Scientist: The target is the BON domain-containing protein from Streptomyces atratus.
Target sequence: MHRSALLNAPIRDDAGIREEIESRILAEHFPSARNTIEVTVRNGVVNVSGRIAEADVPRLLAAVEAIDDVTEVVDHLNTVTG
Starting antibody Fv, heavy chain (HC) and light chain (LC): VH: QVQLVQSGAEVKKPGSSVKVSCKASGGSFDDSVISWVRQAPGQGLEWMGWIFPFFDVENYAQKFQGRVIITADESSNTAYMELNSLKSEDTAVYYCAKTENFTSDSEERYSTSIIAIWGQGTMVTVSS VL: DIVLTQTPLSLPVSLGDQASISCRSSQSLLDSDGNSPLHWYLQKPGQSPKLLIYKASNRLSGVPDRFSGSGSGTDFTLKISRVEAEDLGVYFCSQEATGLRYTFGAGTKLELK

Co-folded model of the target and the binder:
């Protein structure tokens, strides 16, 4: 048993934030947009871009804003009817 | 467009619990967080926590952690706030409130979620 | 925790007066675009709060132009150029921390002399 795995807190860095968005939010709840959305993170500022259904935009933006380590969200999404 | 309609006033004894409901109509229920905010008589506003119904994820203010349970029922478009172990200082109007997204018009396109839609409030009185 | 301090707590006015309400944040609220996530609400007697101004200076649709917000960083002001009876009530400033964790100022009661 590796004791460091039991003592690790969630990593509060840009790569950890991006992985949480891609794996927990996009893959789990927006699977049709997973391959069309690009996420970049710098100093807790998240840029989202790519294609997504118009109805899903508020859900995605609010989900990213709800992450404790995210300070700002930049919306460069292109909406499609659907 | 979205309206939040809350359950009626309640009178409770110390040590009991209260569960307030908040039904959304006229728009999307699950596309943002639903926050609970209370206001004691003659006092300011105090954020208690939120639920994000689409994700079924909640977040609580530290003061209320362990005493408040916020839930949602997607089939009825209703959120609930349950406050346990009531004391007289819990006498307040309890509001549910929904955020809306505001994206700037600039090329930067900064997005923020701001509480914009409030229920009518539910008075909870805790007295012996 | 970010503390919002409002002054004054009570502001007696006559109708037609200009009113000025201050909100000071314990930490800078300046974000990357030079704006601040500081918002203003009006709560009229017996009513729930209503959003008036978002991100320091942006009036919500339907809010009269006699309301204006200004400031950035730590110091914010809401001005009413000519107070009308419908403007009476309690004004709150608000901000959100990360994770959509909201805080509010204690309020400023705008009331008749």
């Amino acid at each position: 048993m590796h004791r460091s795995a039991l003592l690790n807190a969630p990593i509060r860095d840009d790569a950890g934030i991006r992985e949480e968005i891609e794996s927990r939010i996009l893959a789990e709840h927006f699977p049709s947009a997973r391959n069309t959305i690009e996420v970049t993170v710098r100093n807790g500022v998240v840029n989202v871009s790519g294609r997504i259904a118009e109805a899903d935009v508020p859900r995605l933006l609010a989900a990213v804003e709800a992450i404790d380590d995210v300070t700002e969200v930049v919306d460069h999404l292109n909406t499609v009817t659907g | 467009q979205v309206q939040l309609v809350q359950s009626g006033a309640e009178v409770k004894k110390p040590g009991s619990s209260v569960k307030v409901s908040c039904k959304a109509s006229g728009g999307s229920f699950d596309d943002s967080v639903i926050s609970w905010v209370r206001q004691a008589p003659g006092q300011g506003l105090e954020w208690m926590g939120w639920i994000f119904p689409f994700f079924d994820v909640e977040n609580y203010a530290q003061k209320f952690q362990g005493r408040v349970i916020i839930t949602a029922d997607e089939s009825s478009n209703t959120a609930y706030m349950e406050l346990n172990s009531l004391k007289s200082e819990d006498t307040a109007v309890y509001y549910c409130a929904k955020t809306e997204n505001f994206t700037s018009d600039s090329e930067e396109r900064y997005s923020t979620s701001i509480i914009a839609i409030w229920g009518q409030g539910t008075m909870v009185t805790v007295s012996s | 925790d970010i503390v919002l301090t409002q002054t004054p707590l009570s502001l007696p006015v006559s109708l037609g007066d200009q009113a000025s309400i201050s909100c000071r944040s314990s930490q800078s609220l300046l974000d990357s675009d030079g704006n601040s996530p500081l918002h203003w609400y009006l709560q009229k007697p017996g009513q729930s709060p209503k959003l008036l101004i978002y991100k320091a200076s942006n009036r919500l649709s339907g809010v009269p132009d006699r309301f204006s917000g200004s400031g950035s960083g730590t110091d914010f002001t809401l001005k009413i150029s000519r107070v009308e009876a419908e403007d009476l009530g309690v004004y709150f400033c608000s901000q959100e921390a990360t994770g959509l964790r909201y805080t509010f100022g204690a309020g400023t009661k705008l009331e008749l002399k």
Structures and the direction of every binding change are computational predictions, and no measurement has confirmed them. The first candidate makes two changes in CDR-H3, HC Thr103 to Asp and HC Glu108 to Pro, with residues numbered sequentially along each chain. Thr103 only grazes target Asp75, and Glu108 lightly meets target Val74 and His76. What happens?

Colleague: A large predicted loss. The model no longer places the antibody reliably on the target, so there are no new contacts to read. Asp103 would bring a negative charge near the target's Asp75, and proline restricts the backbone; either could contribute, but the pair can't be separated. The parent sequence stays as it was.

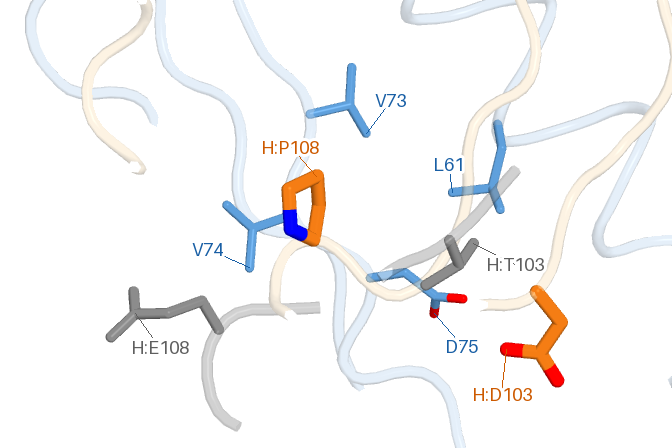
HC Glu108 to Pro and HC Thr103 to Asp, laid onto the earlier design's pose, with the old side chains gray, the new ones orange and target residues Leu61, Val73, Val74 and Asp75 blue. In every panel, a dashed line is a polar contact in that particular model; the text goes by what most predictions agree on, which may be fewer bonds.

Scientist: The next candidate pairs HC Ser32 to Lys in CDR-H1 with HC Ser111 to Asn in CDR-H3. Ser32 has slight contact with target Ala62. Ser111 hydrogen-bonds to target Glu65, pairs backbone to backbone with target Val73 and packs against that valine. How does it fare?

Colleague: It is predicted to be strongly deleterious, again without a dependable pose. Both new side chains are larger than serine, so crowding is a possible reason, but nothing here says which change does the harm. Neither is kept.

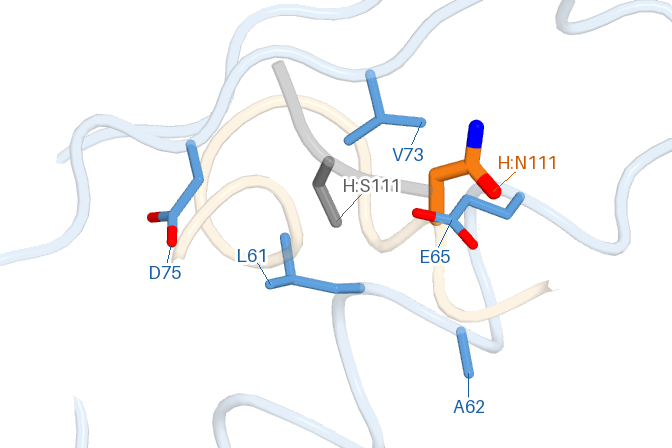
HC Ser111 to Asn, laid onto the earlier design's pose, near target residues Leu61, Ala62, Glu65, Val73 and Asp75.

Scientist: Now a single change in CDR-H2, HC Phe54 to Tyr. The phenylalanine packs against target His29, Phe30 and Arg59. What does the added hydroxyl do?

Colleague: The prediction is a large loss, and the modelled placement can't be trusted. Tyrosine keeps the aromatic ring but adds a polar group, which may be unwelcome in a mostly greasy contact. Phe54 remains in the parent sequence.

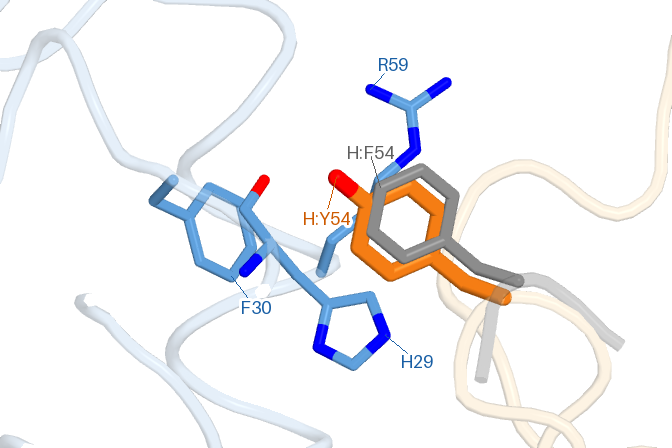
HC Phe54 to Tyr, laid onto the earlier design's pose, beside target residues His29, Phe30 and Arg59.

Scientist: Back in CDR-H3, this candidate has HC Glu108 to His. The glutamate makes only light contact with target Val74 and His76. Does histidine suit the spot?

Colleague: This one is predicted to be deleterious. Histidine meets the same two residues just as lightly, so the contacts don't explain the loss. Glu108 stays.

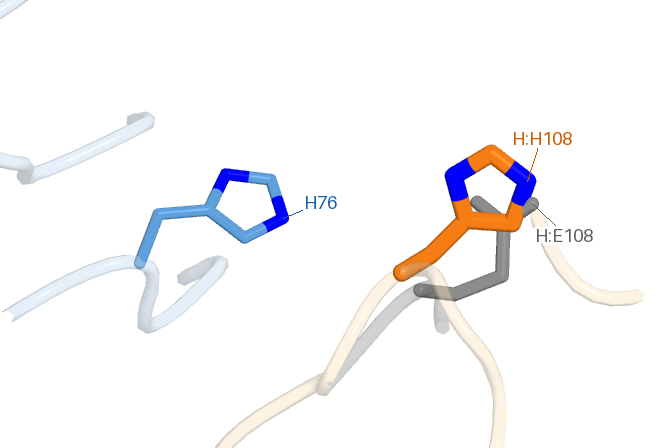
HC Glu108 to His, near target residue His76.

Scientist: In CDR-H1, HC Asp30 to Arg reverses a charge. The aspartate forms a salt bridge with target Arg59. What follows?

Colleague: A predicted loss. Arg30 has no steady contact with the target. The likely reason is charge: aspartate attracts the target's arginine, while a second arginine would repel it. Asp30 is retained.

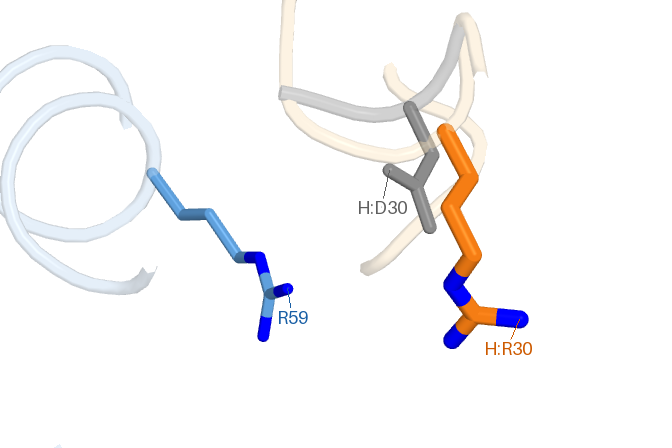
HC Asp30 to Arg, beside target residue Arg59.

Scientist: On the light chain, the next candidate trims LC Leu100 to Ala in CDR-L3. The leucine packs against target Glu65 and Ala66. Can the interface spare it?

Colleague: Apparently not: the predicted loss is large, and the complex has no reliable pose. Alanine is much smaller, so it probably gives up most of the greasy surface that leucine offers there. The parent sequence keeps Leu100.

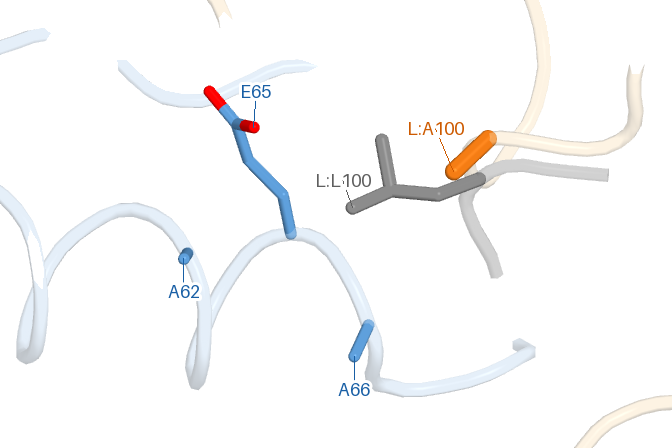
LC Leu100 to Ala, near target residues Ala62, Glu65 and Ala66.

Scientist: Returning to CDR-H2, consider HC Phe55 to Ile. The phenylalanine packs against target Ile25, His29, Phe30 and Ala63. Is the ring needed?

Colleague: The change is predicted to be beneficial. Ile55 still packs against Ile25, His29 and Ala63, giving up only Phe30. A smaller, still greasy side chain may fit this patch better than the bulky ring. Ile55 joins the parent sequence.

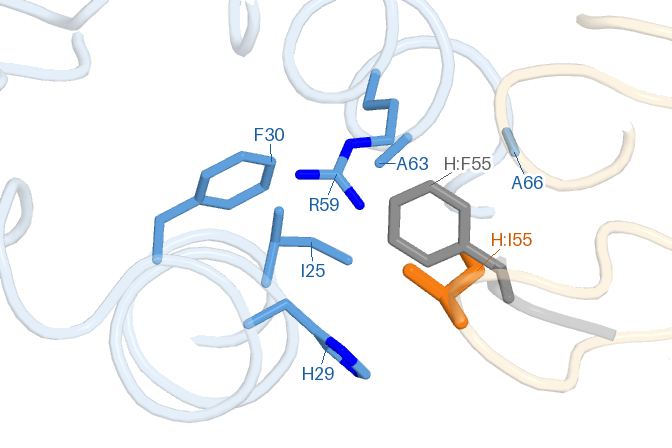
HC Phe55 to Ile, among target residues Ile25, His29, Phe30, Arg59, Ala63 and Ala66.

Scientist: With Ile55 in place, a candidate changes HC Val33 to Pro in CDR-H1. The valine has no steady contact with the target. Does proline matter here?

Colleague: It is predicted to be neutral. Pro33 lightly meets target Ala62, and HC Asp30 gains a salt bridge with target Arg59 in this model, yet the overall prediction hardly moves. Position 33 contributes little directly, which may be why. Val33 stays.

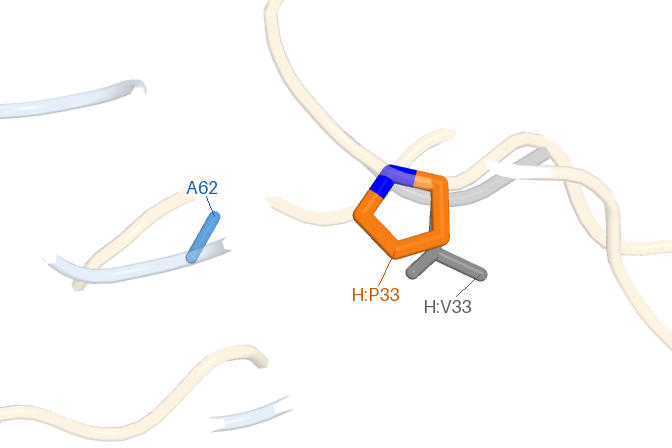
HC Val33 to Pro, near target residue Ala62.

Scientist: HC Phe54 to Tyr comes up again, this time beside Ile55 rather than Phe55. Phe54 is still modelled against target His29, Phe30 and Arg59. Does the new neighbor alter the answer?

Colleague: No. The predicted loss is again large, with no trustworthy placement. The added polarity remains a possible reason, and making residue 55 smaller doesn't rescue the change. The parent sequence still carries Phe54 and Ile55.

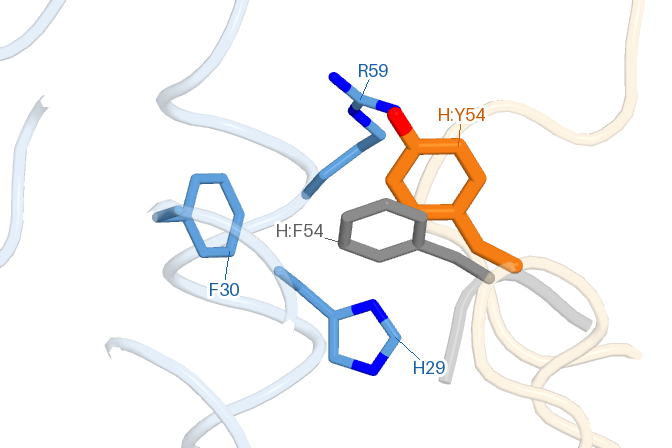
HC Phe54 to Tyr, laid onto the earlier design's pose, beside target residues His29, Phe30 and Arg59.

Scientist: In CDR-H3, the next candidate takes HC Asn101 to Val. The asparagine just grazes target Pro58 and Ala62. Would a greasy side chain do more?

Colleague: It makes more contact, but the change is predicted to be neutral. Val101 packs against Pro58, Leu61 and Ala62, a sensible match of greasy surfaces. That extra packing doesn't translate into a predicted gain, and Asn101 is kept.

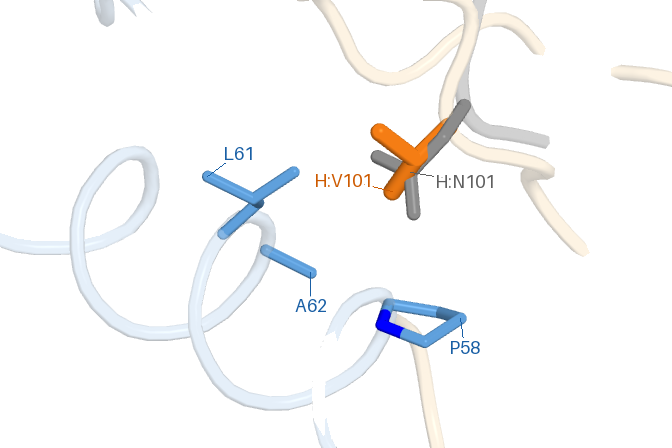
HC Asn101 to Val, near target residues Pro58, Leu61 and Ala62.

Scientist: This candidate combines HC Phe54 to Tyr with LC Glu96 to Arg in CDR-L3. Phe54 packs against target His29, Phe30 and Arg59, while LC Glu96 has no steady contact. What does the pair do?

Colleague: Together they are predicted to be beneficial. The pose shifts: Tyr54 keeps all three packing contacts and its side chain hydrogen-bonds to the backbone of His29, while LC Arg96 forms a salt bridge with target Glu65. Elsewhere, HC Asp30 bridges to Arg59, HC Phe52 packs against Arg59 and HC Val57 reaches Leu7, while Ile55 leaves Ile25. Since Tyr54 alone fared badly in this same parent, Arg96 seems important, plausibly through its attraction to Glu65. Both changes are carried forward.

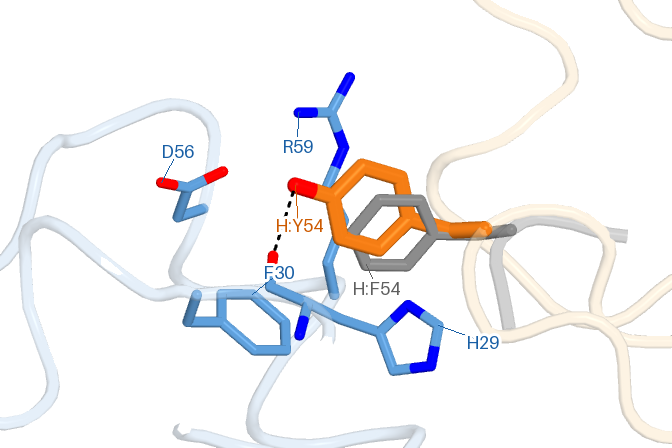
HC Phe54 to Tyr, with target residues His29, Phe30, Asp56 and Arg59.

Scientist: Starting from that new parent, HC Tyr110 to Arg changes CDR-H3. The tyrosine packs against target Glu72 and Val74. Does a positive charge help?

Colleague: The predicted effect is neutral. Arg110 forms a salt bridge with Glu72 and still packs against Val74. There are small exchanges elsewhere, including the loss of HC Val57's contact with Leu7. A charge attraction probably replaces what the aromatic ring supplied, without improving on it. Tyr110 stays.

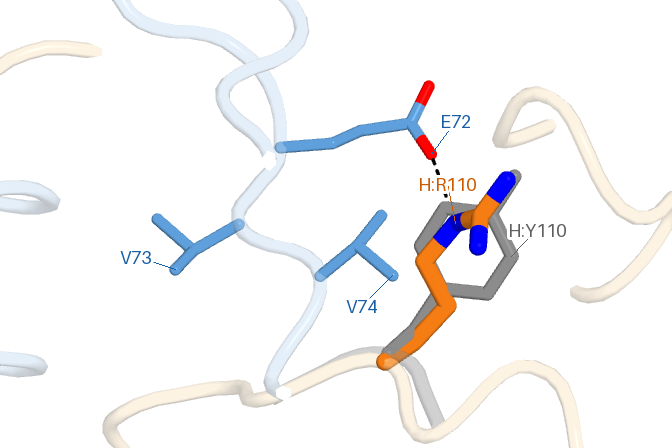
HC Tyr110 to Arg, near target residues Glu72, Val73 and Val74.

Scientist: Two CDR-H3 changes come next, HC Arg109 to Asn and HC Ser113 to Tyr. Arg109 has a salt bridge to target Asp75, hydrogen bonds to its backbone and packing on His76. Ser113 hydrogen-bonds to target Glu65 through both its backbone and its side chain. What is the verdict?

Colleague: A large predicted loss, although this time the contacts can be read. Asn109 keeps the backbone pairing with Asp75 and hydrogen-bonds to His76, but the salt bridge is gone. Tyr113 packs against Leu61, Ala62 and Glu65 and hydrogen-bonds to the backbone of Pro58. Losing the charge pair with Asp75 is a reasonable suspect, though Tyr113's bulk could also be at fault. Neither change is adopted.

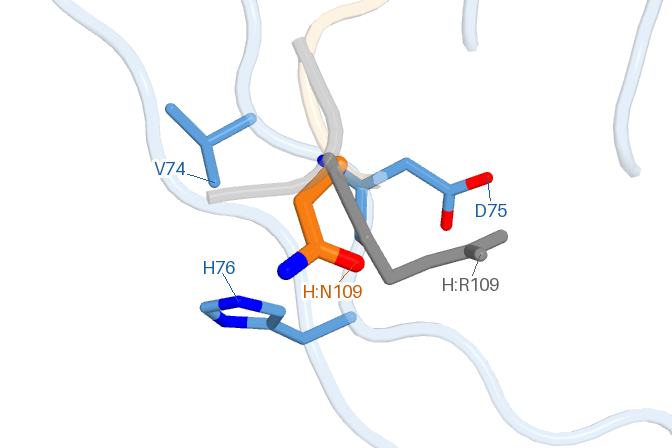
HC Arg109 to Asn, near target residues Val74, Asp75 and His76.

Scientist: Another CDR-H3 pair is HC Ser113 to Ala with HC Ile114 to Val. Ser113 has those same hydrogen bonds to target Glu65, and Ile114 has no steady target contact. Is the serine's side chain essential?

Colleague: Not by this prediction, which is neutral. Ala113 keeps the backbone hydrogen bond to Glu65 and loses the side-chain one; Val114 still has no steady contact. The surviving backbone bond may be enough, though a small offsetting effect from Val114 can't be excluded. The parent sequence is unchanged.

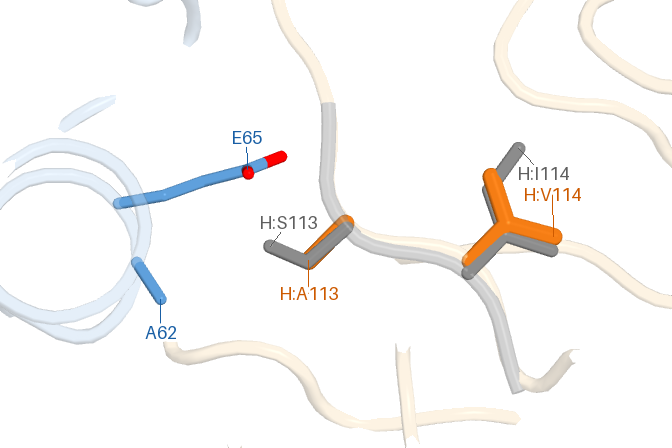
HC Ser113 to Ala and HC Ile114 to Val, near target residues Ala62 and Glu65.

Scientist: The next candidate joins HC Ser111 to Thr in CDR-H3 and LC Ser32 to Trp in CDR-L1. HC Ser111 pairs its backbone with target Val73. LC Ser32 hydrogen-bonds to target Glu72 through both backbone and side chain. What changes?

Colleague: Many contacts, but not the outcome: the pair is predicted to be neutral. Thr111 keeps the backbone pairing and packs against Leu61 and Val73. LC Trp32 swaps its hydrogen bonds for packing against Asn43, Val45 and Glu72. New packing may offset the lost polar contacts. Both serines remain.

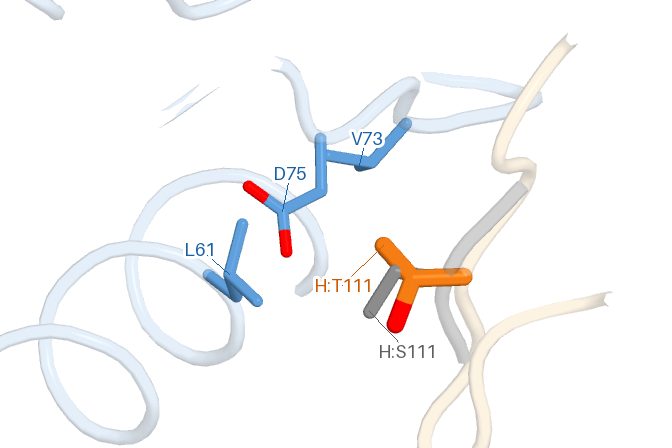
HC Ser111 to Thr, near target residues Leu61, Val73 and Asp75.

Scientist: Now HC Ile55 to Asn in CDR-H2 is paired with LC Thr98 to Glu in CDR-L3. Ile55 packs against target His29 and Ala63. Thr98 packs against target Asp68 and Thr71, and its side chain hydrogen-bonds to the backbone of Asp68. Can polar replacements work?

Colleague: The pair is predicted to be strongly deleterious, and the model finds no dependable pose. Asn55 would put a polar group in a greasy contact, and Glu98 a negative charge beside Asp68. Either could be responsible. Ile55 and Thr98 are retained.

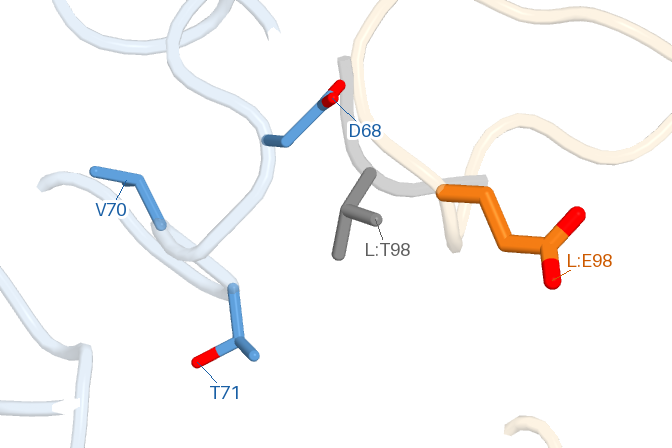
LC Thr98 to Glu, laid onto the earlier design's pose, near target residues Asp68, Val70 and Thr71.

Scientist: This candidate reverts HC Tyr54 to Phe while keeping LC Arg96. Tyr54 packs against target His29, Phe30 and Arg59, with its side-chain hydrogen bond to the backbone of His29. Is the hydroxyl worth having?

Colleague: The reversion is predicted to be neutral. Phe54 keeps all three packing contacts and loses the hydrogen bond, so the ring probably matters more than the hydroxyl. It also suggests that LC Arg96 accounts for most of the earlier paired gain. Tyr54 stays in the parent sequence.

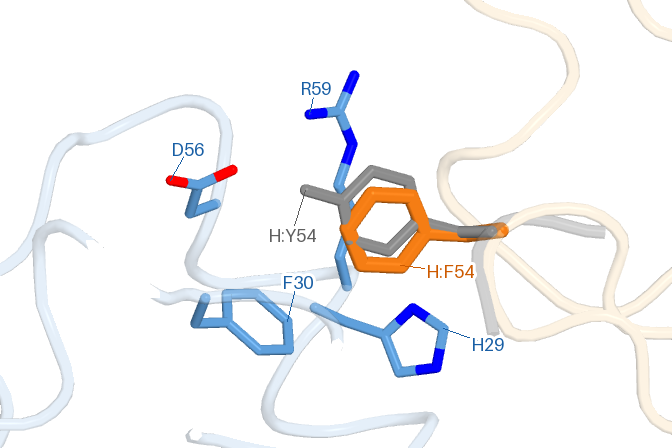
HC Tyr54 to Phe, near target residues His29, Phe30, Asp56 and Arg59.

Scientist: That was the last candidate. Which sequence comes out best?

Colleague: The parent sequence carrying HC Tyr54, HC Ile55 and LC Arg96, with a large predicted gain over the starting Fv.
Final antibody Fv: VH: QVQLVQSGAEVKKPGSSVKVSCKASGGSFDDSVISWVRQAPGQGLEWMGWIFPYIDVENYAQKFQGRVIITADESSNTAYMELNSLKSEDTAVYYCAKTENFTSDSEERYSTSIIAIWGQGTMVTVSS VL: DIVLTQTPLSLPVSLGDQASISCRSSQSLLDSDGNSPLHWYLQKPGQSPKLLIYKASNRLSGVPDRFSGSGSGTDFTLKISRVEAEDLGVYFCSQRATGLRYTFGAGTKLELK

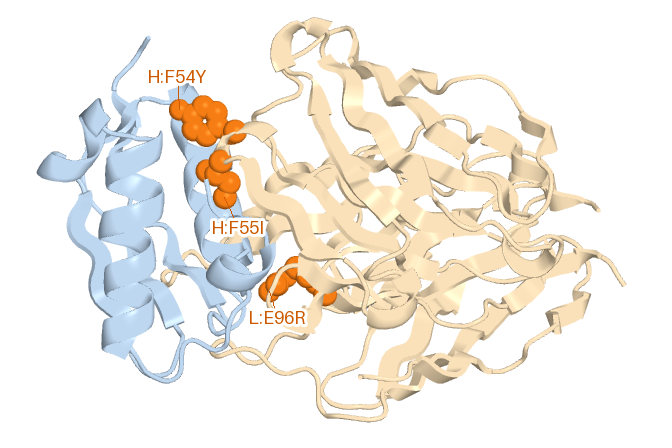
The whole final complex, with the target pale blue, the binder pale orange and the side chains that differ from the start shown as orange spheres.

Scientist: So what does this target want from a binder?

Colleague: The predictions favor greasy side chains in CDR-H2: an aromatic ring at HC 54 against His29, Phe30 and Arg59, and a mid-sized aliphatic at HC 55 against His29 and Ala63. Phe54 works in every parent tried, whereas Tyr54 is tolerated only alongside LC Arg96. LC Leu100 should keep its bulk against Glu65 and Ala66.

Charges should oppose the target's: HC Asp30 facing Arg59, LC Arg96 facing Glu65 and, less certainly because it was changed alongside Ser113, HC Arg109 facing Asp75. HC Glu108 is also better left alone, for reasons the contacts don't show.

Other positions are more forgiving. HC 33 accepts valine or proline, HC 101 asparagine or valine, and HC 110 tyrosine or arginine. Small residues suit HC 111 and 113, where serine can give way to threonine and alanine respectively, at least in the pairs tried.

What to avoid is a like charge at HC 30 and a cut-back side chain at LC 100. Asparagine at HC 55, glutamate at LC 98, and larger side chains at HC 32, 111 or 113 deserve caution rather than a firm rule, because each was tried only in a losing pair or, at HC 111, lost as asparagine but not as threonine.